# Design review: a nanobody against a Holdemania PTS IIA component

The target was the PTS system glucose-subfamily IIA component from Holdemania.

Target sequence: MSLRKEAAMFNLFKKPAYCDILAPIDGISLPLEEVPDPVFAQKMMGEGIAFRFEGEKILSPLTGTVLLVAATRHAVGLKGANGVEVLLHVGMDTVELQGRGLEVYVQPGAKVRAGEPLIRIDRGFMEKNHIDLTTMLVVTNGGGYQLEIAKPGVVKTGDPVIRVTR

Starting nanobody, numbered sequentially along the chain: EVQLVESGGGLVQPGGSLRLSCAASGFTFDSELEIGWVRRAPGKGEELVAYLSLFIDKTDYADSVKGRFTISADISKNTAYLQMNSLRVEDTAVYYCAKIRSGGRGGPEHWGQGTLVTVSS

The predicted pose of the binder on its target:
């Protein structure tokens, strides 16, 4: 067995395949534990990260398929190429808006690329109604993966925020 | 008017089992249901012991009951359940069925009187 072949096999075993889940908006990321919702803060929906932001467009954090869109348009579920499933939940108490102030550009079964617009937020409406727009991004089937959550801080759209390996 | 009515509690010896039921009225269970069970022991605060989301097809449990309790729901009967096995004295509490809205402040909401579970020899 040549030395070159052994080196190539060694490199394959040392670099696990991974999928990065990307920041869906420019802003400030924070730990899920700091979100004022016990279900997300206790990670009952899964491991992840949250965002505070000033923008109006939430972009896809991955390339994949849309799994679900909440009837009230406040949340979108996505599945990536490696089978990872994420939930993107916009704001606090936003289910009670019944879709007002939110527009979703996708439907279940649609294919999306990372960075493609998913949700538009009417910030004027949200401000008038005193809506906390803290947004949560969680991996809902994380038990089959190794997850590395980025340290909180300033993020720009496209920055890796969750690294997923098998 | 939204109601969640708990039943199935009672007196049981340690190691025993009970199945609690939660009948909903004033709203209909659907594929986006989020529901849970909270308990309140004498002199203690509320503990969320089981969570079910049909929306993302996920269940979760408090560490204190994991492996012993199972939450489920039957949409056709508008009813949720908590199967409690291998009961311990420390499981003694009033159990409440709670509607849950992820992303909502204030935590689980319950409106019924609860059902008393007493685990005692």
């Amino acid at each position: 067995m040549s030395l070159r072949k052994e080196a190539a096999m060694f490199n394959l075993f040392k670099k696990p395949a991974y999928c990065d889940i990307l920041a869906p908006i420019d802003g400030i990321s924070l730990p899920l534990e700091e979100v004022p919702d016990p279900v997300f803060a206790q990670k009952m929906m899964g491991e992840g990260i949250a965002f505070r932001f000033e923008g109006e467009k939430i972009l896809s954090p991955l390339t994949g398929t849309v799994l679900l869109v909440a009837a009230t348009r406040h949340a979108v579920g996505l599945k990536g190429a490696n089978g990872v499933e994420v939930l993107l939940h916009v704001g606090m108490d936003t289910v009670e808006l019944q879709g007002r102030g939110l527009e979703v550009y996708v439907q279940p079964g649609a294919k999306v690329r990372a960075g493609e617009p998913l949700i538009r937020i009417d910030r004027g409406f949200m401000e008038k109604n005193h809506i906390d727009l803290t947004t949560m991004l969680v991996v809902t089937n994380g038990g089959g993966y190794q997850l590395e959550i980025a340290k909180p801080g300033v993020v720009k759209t496209g920055d890796p925020v969750i690294r997923v390996t098998r | 008017e939204v109601q969640l009515v708990e039943s199935g509690g009672g007196l049981v010896q340690p190691g025993g089992s009970l199945r609690l039921s939660c009948a909903a009225s004033g709203f209909t269970f659907d594929s986006e249901l989020e529901i849970g069970w909270v308990r309140r022991a004498p002199g203690k605060g509320e503990e969320l012991v089981a969570y079910l989301s049909l929306f993302i097809d996920k269940t979760d449990y408090a560490d204190s009951v994991k492996g012993r309790f199972t939450i489920s729901a039957d949409i056709s009967k508008n009813t949720a359940y908590l199967q409690m096995n291998s009961l311990r004295v420390e499981d003694t509490a009033v159990y409440y069925c709670a509607k849950i809205r992820s992303g909502g402040r204030g935590g689980p909401e319950h409106w019924g009187q609860g059902t008393l579970v007493t685990v005692s020899s």

All structures and binding outcomes described here were computed rather than measured.

## Variant 1

Arg101→Lys/Gly107→Glu altered the binder's CDR3, where Arg101 lay against target Val95 and formed a salt bridge with Glu96, and Gly107 grazed target Pro38. So edited, the binder was predicted to bind far less readily than the starting design, which remained the parent sequence. No reliable pose emerged. Lysine kept the charge, so the loss may reflect arginine's geometry or the new acid near an acidic surface.

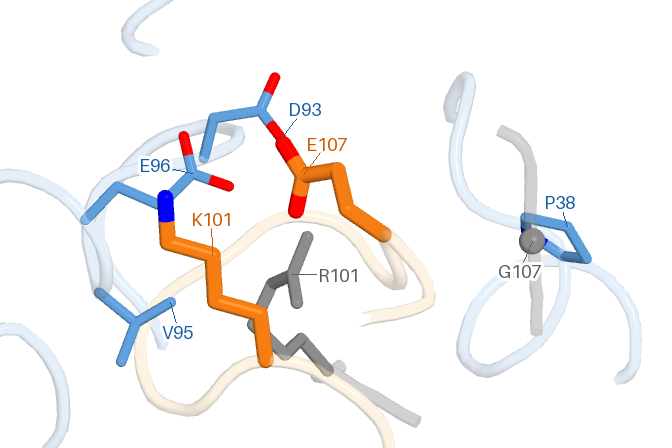
Arg101→Lys/Gly107→Glu overlaid on the parent pose near target Pro38, Val95 and Glu96, with old side chains gray, new ones orange and target residues blue. The close-ups each come from a single predicted structure, whose polar contacts are dashed; the text counts only contacts that most of the models share.

## Variant 2

Phe55→Arg/Ile56→Arg changed CDR2, where Phe55 contacted target Leu68, Ala70 and Ala75, and Ile56 met target Met45, Leu87 and Thr140. Carrying both arginines, the binder formed a far weaker predicted interaction than the parent sequence and could not be placed with confidence. This largely nonpolar patch probably could not compensate for burying charge.

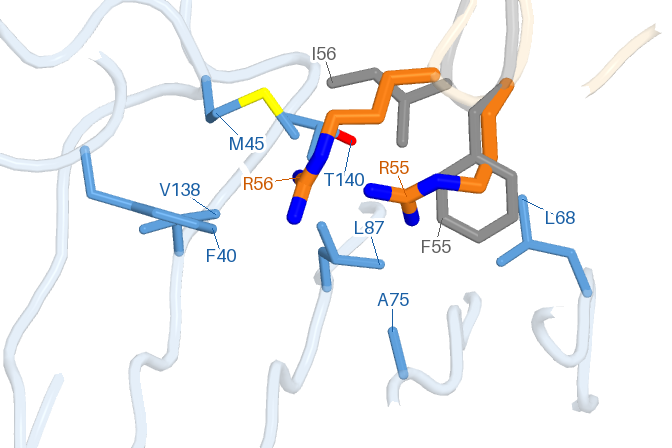
Phe55→Arg/Ile56→Arg overlaid on the parent pose near target Met45, Leu68 and Leu87.

## Variant 3

Ile56→Val/Lys58→Tyr/Ser102→Thr/Gly107→Arg spanned both loops. Binder Ile56, Lys58 and Ser102 all touched target Met45, Ser102 also reached target Val39, Phe40 and His89, and Gly107 skimmed target Pro38. With these edits, the modelled binder held the target far less firmly. Its placement was uncertain, and no single edit could be blamed.

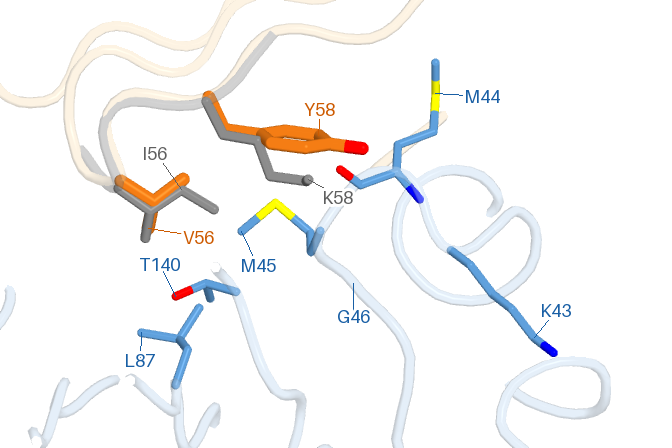
Ile56→Val/Lys58→Tyr overlaid on the parent pose near target Met44, Met45 and Leu87.

## Variant 4

Phe55→Ile/Ile56→Asn replaced the CDR2 pair covering target Leu68, Ala70, Met45 and Leu87. The binder was now predicted to bind far less readily, with no dependable pose. A polar amide plausibly suited this patch poorly, although the branched isoleucine at 55 may also have contributed.

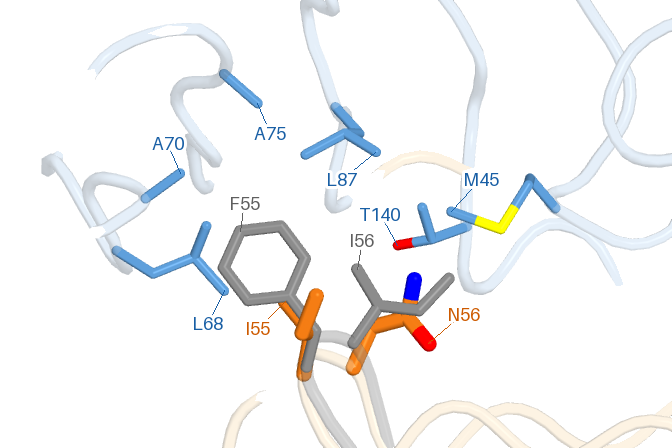
Phe55→Ile/Ile56→Asn overlaid on the parent pose near target Met45, Leu68, Ala70 and Leu87.

## Variant 5

Phe55→Leu/Ser102→Leu replaced the CDR2 ring on target Leu68, Ala70 and Ala75 and the CDR3 serine on target Val39, Phe40 and Met45. Carrying both leucines, the binder formed a stronger predicted interaction and became the parent sequence.

Leu55 gave up only target Ala75. Leu102 kept the serine's contacts, including a backbone hydrogen bond to target His89, and added packing against that histidine. Binder Ile100 and Arg105 also gained target Val39 and Met92, respectively. Fuller nonpolar packing may explain the gain, but neither edit was tested alone.

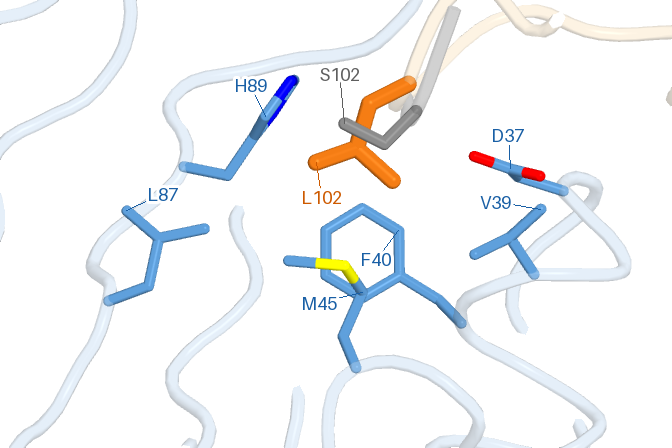
Ser102→Leu beside target Val39, Phe40, Met45 and His89.

## Variant 6

Glu32→Met/Leu55→Asn removed a CDR1 glutamate hydrogen-bonded to the backbone of target Ala71 and the leucine on target Leu68 and Ala70. With this pair, the binder was predicted to hold the target far less firmly. No convincing pose was found. Methionine probably could not replace the hydrogen bond, nor asparagine the nonpolar contact.

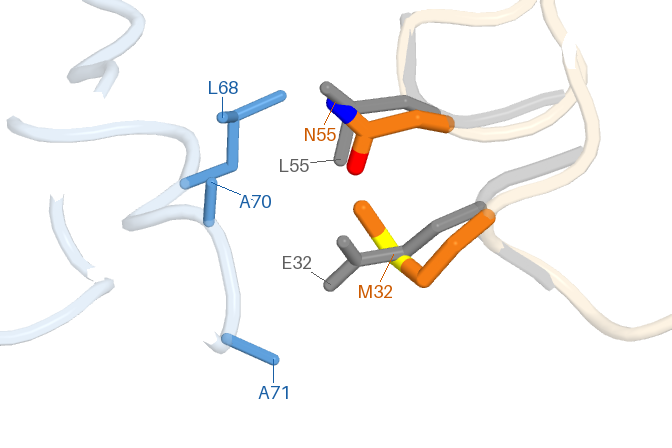
Glu32→Met/Leu55→Asn overlaid on the parent pose near target Leu68, Ala70 and Ala71.

## Variant 7

Glu32→Asp/Leu55→Phe/Arg101→Tyr/Arg105→Thr involved all three loops. Glu32 bonded to target Ala71, Leu55 touched target Leu68 and Ala70, and the arginines formed salt bridges with target Glu96, Asp93 and Asp132. The edited binder was expected to bind far less readily.

The shorter Asp32 made no lasting contact, while Phe55 kept the leucine's partners. Tyr101 rested on target Val95 and Thr105 hydrogen-bonded to target Asp93, but the salt bridges were gone. Losing these and the CDR1 bond was the likely cost.

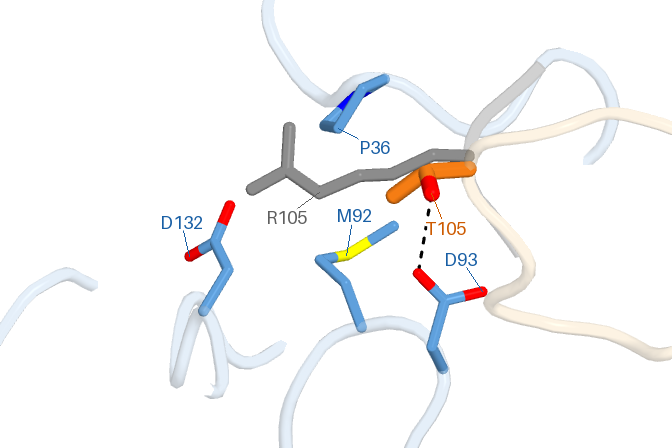
Arg105→Thr beside target Pro36, Met92, Asp93 and Asp132.

## Variant 8

Leu102→Ser/Arg105→Ser shortened two CDR3 residues: the leucine on target Val39, Phe40, Met45 and His89, and the arginine paired with target Asp93 and Asp132. Carrying the serines, the binder formed a weaker predicted interaction than the parent sequence. Ser102 no longer packed against Met45 or His89, and Ser105 kept only hydrogen bonds to Asp93. Reduced packing, lost charge pairing or both could account for this.

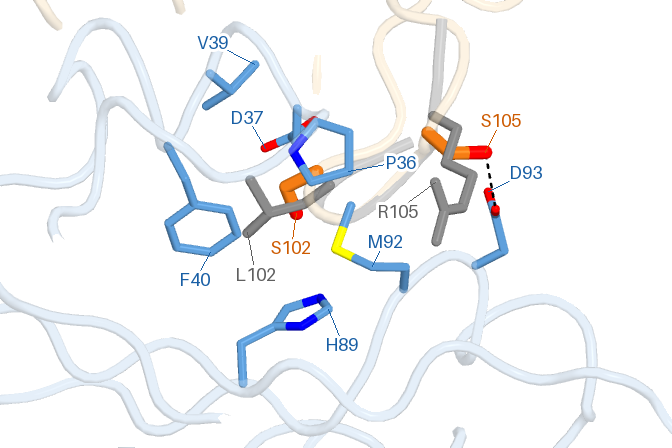
Leu102→Ser/Arg105→Ser beside target Val39, Phe40, His89 and Asp93.

## Variant 9

Gly103→Ser/Gly104→Ser added side chains in CDR3. The Gly103 backbone bonded to target Asp37 and Asp93, which Gly104 only brushed. With both serines, the modelled binder held the target more firmly and became the parent sequence.

Both hydroxyls hydrogen-bonded to target Asp93, and Ser104 settled against target Met92 and Asp132. Binder framework residue Leu48 gained target Pro38 and Val39. These additions apparently outweighed losses elsewhere, including the bond from Leu102 to target His89.

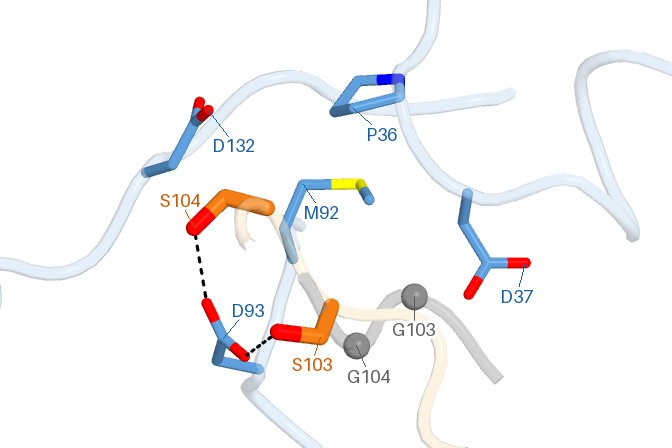
Gly103→Ser/Gly104→Ser near target Asp37, Met92 and Asp93, with the old binder overlaid on the new pose.

## Variant 10

Tyr51→Val/Ile56→Tyr/Lys58→Leu/Leu102→Met replaced four binder residues surrounding target Met45, of which Lys58 also bonded to the backbone of target Thr140. The binder was now predicted to bind far less readily. It had no trustworthy pose, so disrupted packing around that methionine was only a plausible explanation.

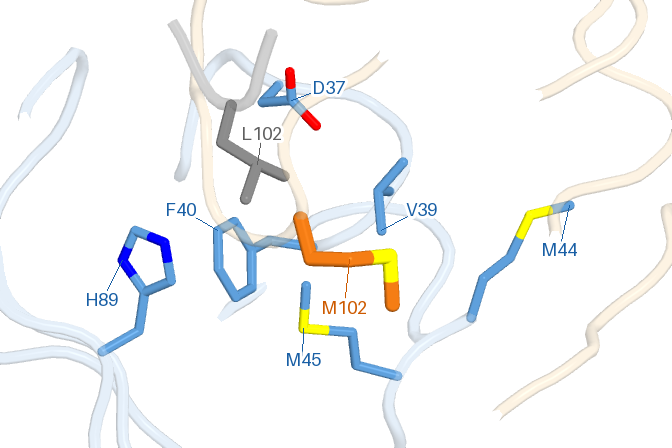
Leu102→Met overlaid on the parent pose near target Val39, Phe40, Met45 and His89.

## Variant 11

Glu32→Asp/Tyr51→Phe/Arg101→Ser/Leu102→Val came next. Glu32 touched target Ala70 and Ala71, Tyr51 and Leu102 shared target Val39 and Met45, and Arg101 merely grazed target Asp37. Carrying these edits, the binder formed a far weaker predicted interaction than the parent sequence.

Phe51 preserved the ring's contacts, and Ser101 made only glancing ones. Asp32 kept its hydrogen bond but lost its packing, while Val102 lost target Val39, Met45 and His89 and gained Met92. Poorer packing at these two positions may have contributed.

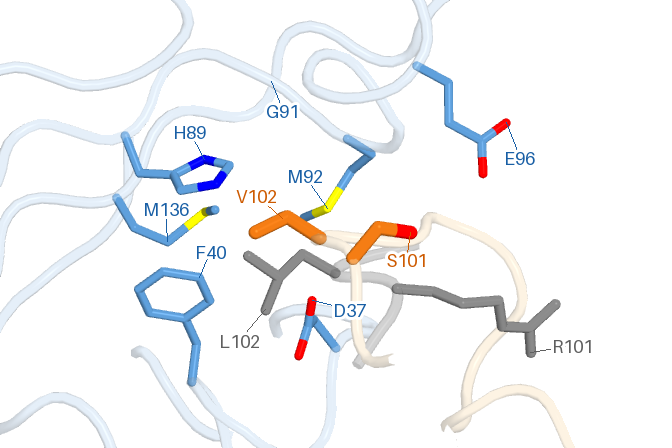
Arg101→Ser/Leu102→Val beside target Asp37, Phe40, Met92 and Glu96.

## Variant 12

Glu32→Trp/Tyr51→Phe/Lys58→Tyr/Pro108→Ile changed the binder's hydrogen-bond partners for target Ala71 and Thr140, its ring on target Met44 and its CDR3 proline on target Pro38. With these edits, the binder was predicted to hold the target far less firmly. The pose was unresolved, but bulky aromatics at 32 and 58 probably could not reproduce those bonds.

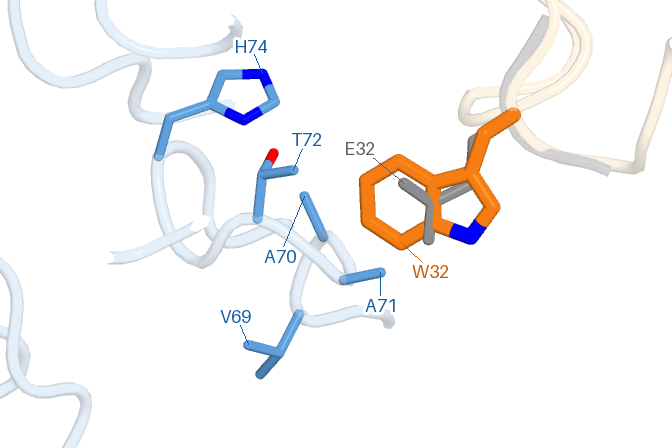
Glu32→Trp overlaid on the parent pose near target Ala70, Ala71 and His74.

## Variant 13

Tyr51→Asp/Ile56→Pro/Leu102→Phe/Ser104→Thr altered three binder residues on target Met45 and a serine bonded to target Asp93. So edited, the binder was expected to bind far less readily and had no reliable placement. An acid facing nonpolar residues and a proline constraining CDR2 were both possible causes.

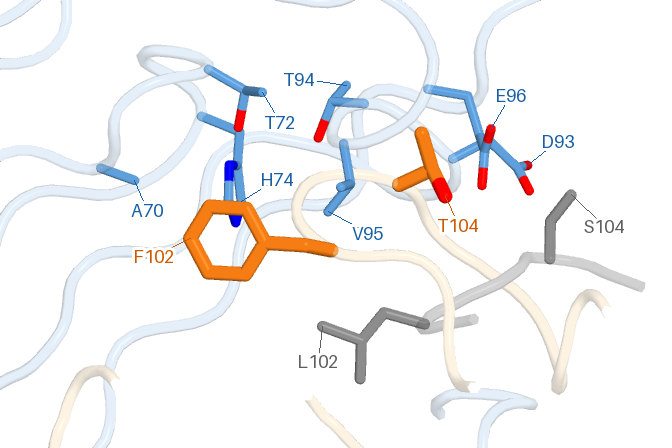
Leu102→Phe/Ser104→Thr overlaid on the parent pose, with target His74, Asp93 and Glu96 drawn.

## Variant 14

Glu32→Trp/Tyr51→Leu/Ser103→Asn/Gly106→Tyr affected residues that met target Ala71, Met44, Asp93 and, faintly, Pro38, respectively. Carrying this set, the binder formed a far weaker computed interaction than the parent sequence. Three larger side chains may have crowded the interface, though no credible pose was available to confirm it.

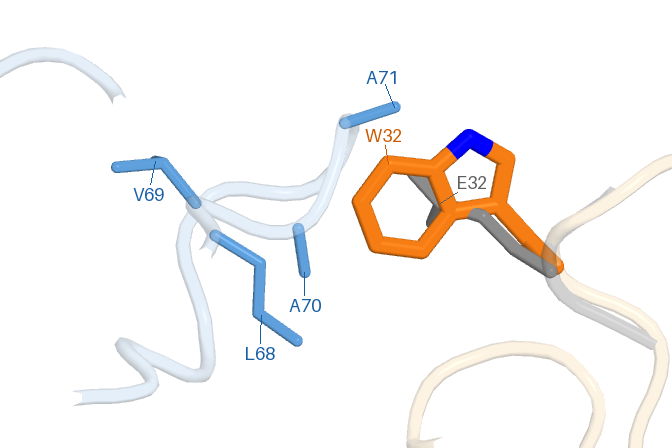
Glu32→Trp overlaid on the parent pose near target Leu68, Ala70 and Ala71.

## Variant 15

Leu55→Met/Gly106→Val replaced the leucine on target Leu68 and Ala70 and a CDR3 glycine skimming target Pro36 to Pro38. With this pair, the modelled binder held the target less firmly. Met55 only brushed its patch, Val106 made no stable contact, and binder Leu102 and Ser104 lost target Met45 and Met92, respectively. Both loops seemed to fit more loosely.

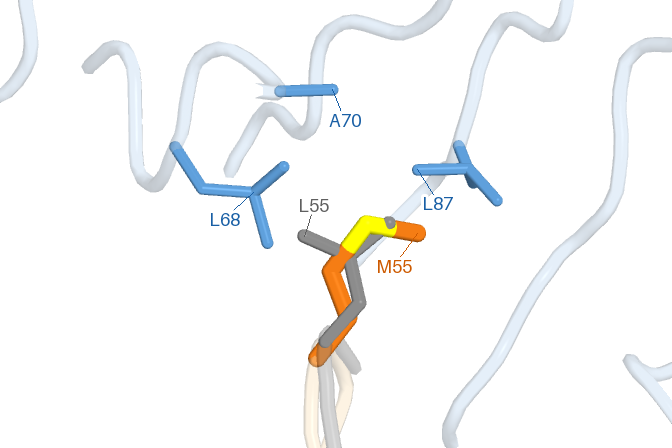
Leu55→Met beside target Leu68, Ala70 and Leu87.

## Variant 16

Tyr51→Phe/Leu102→Ser/Ser103→Thr/Ser104→Thr changed the ring on target Val39, Met44 and Met45, the leucine reaching target Phe40 and His89, and both serines bonded to target Asp93. The binder was now predicted to bind more readily and became the parent sequence.

Phe51 kept the ring's contacts. Ser102 took over side-chain bonding to target Asp93 and touched Met92, while Thr103 hydrogen-bonded to the backbone of target Pro36 and Thr104 leaned on that proline. This rearranged network may have offset the lost leucine packing and a new approach of binder Glu109 to the like-charged target Glu96.

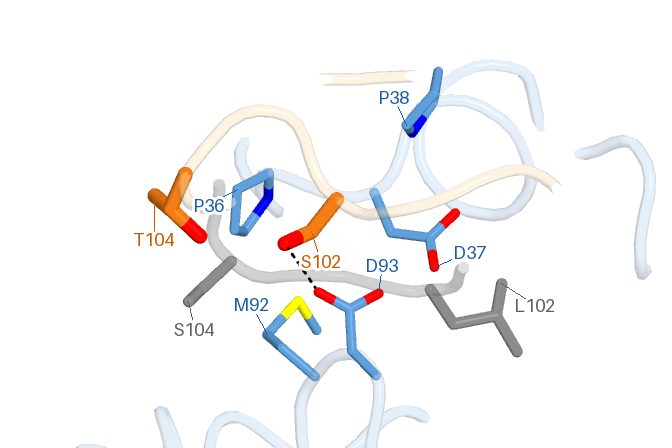
Leu102→Ser/Ser104→Thr near target Pro36, Met92 and Asp93, with the old binder overlaid on the new pose.

## Variant 17

Phe51→Tyr/Thr103→Gly restored two starting residues, replacing the ring on target Val39, Met44 and Met45 and the threonine bonded to target Pro36. Carrying these reversions, the binder formed a weaker predicted interaction than the parent sequence.

The pose shifted: Gly103 bonded to target Asp37 and Asp93, Thr104 left target Pro36, and Leu48 left target Pro38 and Val39. Because Tyr51 kept the same partners, the more flexible glycine was the likelier cause, though it was not isolated.

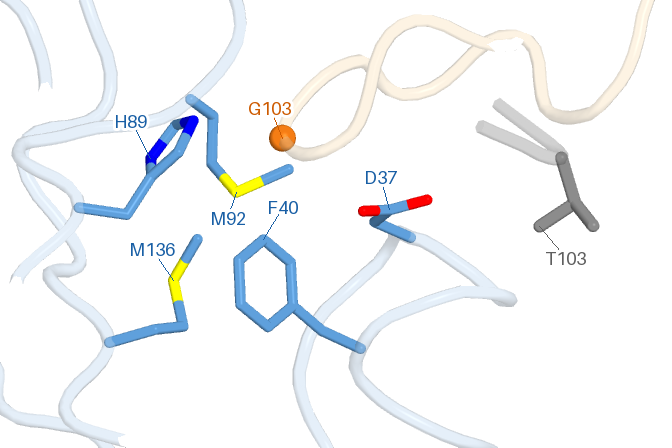
Thr103→Gly near target Asp37, Phe40 and Met92, with the old binder overlaid on the new pose.

## Variant 18

Phe51→Ala/Glu109→Ser removed the ring on target Val39, Met44 and Met45 and the CDR3 acid near target Glu96. With these edits, the binder was predicted to hold the target less firmly. Ala51 no longer reached Met45, and Ser109 had no persistent contact. Lost packing probably outweighed any relief of charge repulsion.

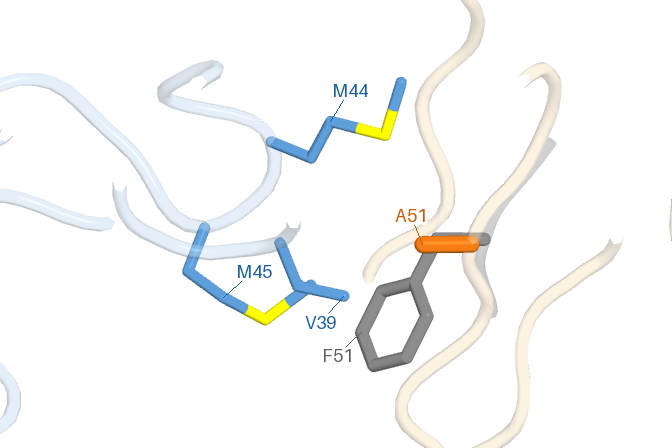
Phe51→Ala beside target Val39, Met44 and Met45.

## Final design and what the target favors

Variant 16 was the best design, with a confidently modelled interface and far better predicted binding than the start. Its net edits were Tyr51→Phe/Phe55→Leu/Gly103→Thr/Gly104→Thr.

Final sequence: EVQLVESGGGLVQPGGSLRLSCAASGFTFDSELEIGWVRRAPGKGEELVAFLSLLIDKTDYADSVKGRFTISADISKNTAYLQMNSLRVEDTAVYYCAKIRSTTRGGPEHWGQGTLVTVSS

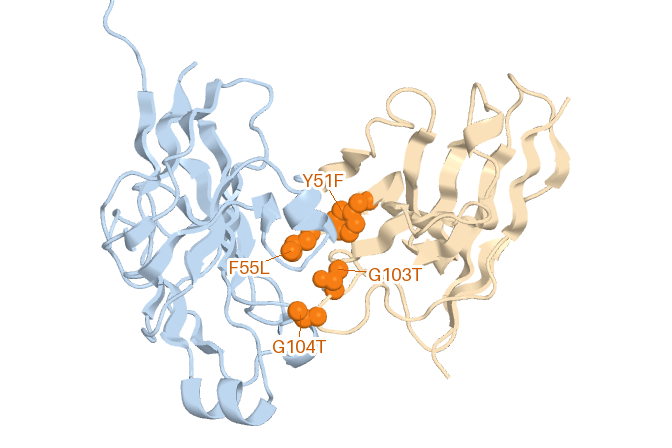
The final complex, with the target pale blue, the binder pale orange and side chains that differ from the start as orange spheres.

Edits always came in groups, so preferences at single positions remain inferences. The predictions favored nonpolar cover from CDR2: an aromatic ring at binder position 51 over target Val39, Met44 and Met45, leucine at 55 on target Leu68 and Ala70, and isoleucine at 56 on target Met45 and Leu87. Beside these, the long side chains of binder Glu32 and Lys58 reached the target backbone.

In CDR3, the predictions favored small hydroxyl-bearing residues at 102 to 104, facing target Pro36 and Asp93, and arginines at 101 and 105 for target Asp93 and Glu96. Position 102 appeared to depend on its neighbors, with leucine serving beside glycines or serines, and serine beside threonines.

The predictions disfavored combinations that put polar or charged residues at binder positions 55 and 56, removed the ring at 51, replaced Glu32, Lys58 or either arginine, or enlarged Gly106 or Gly107.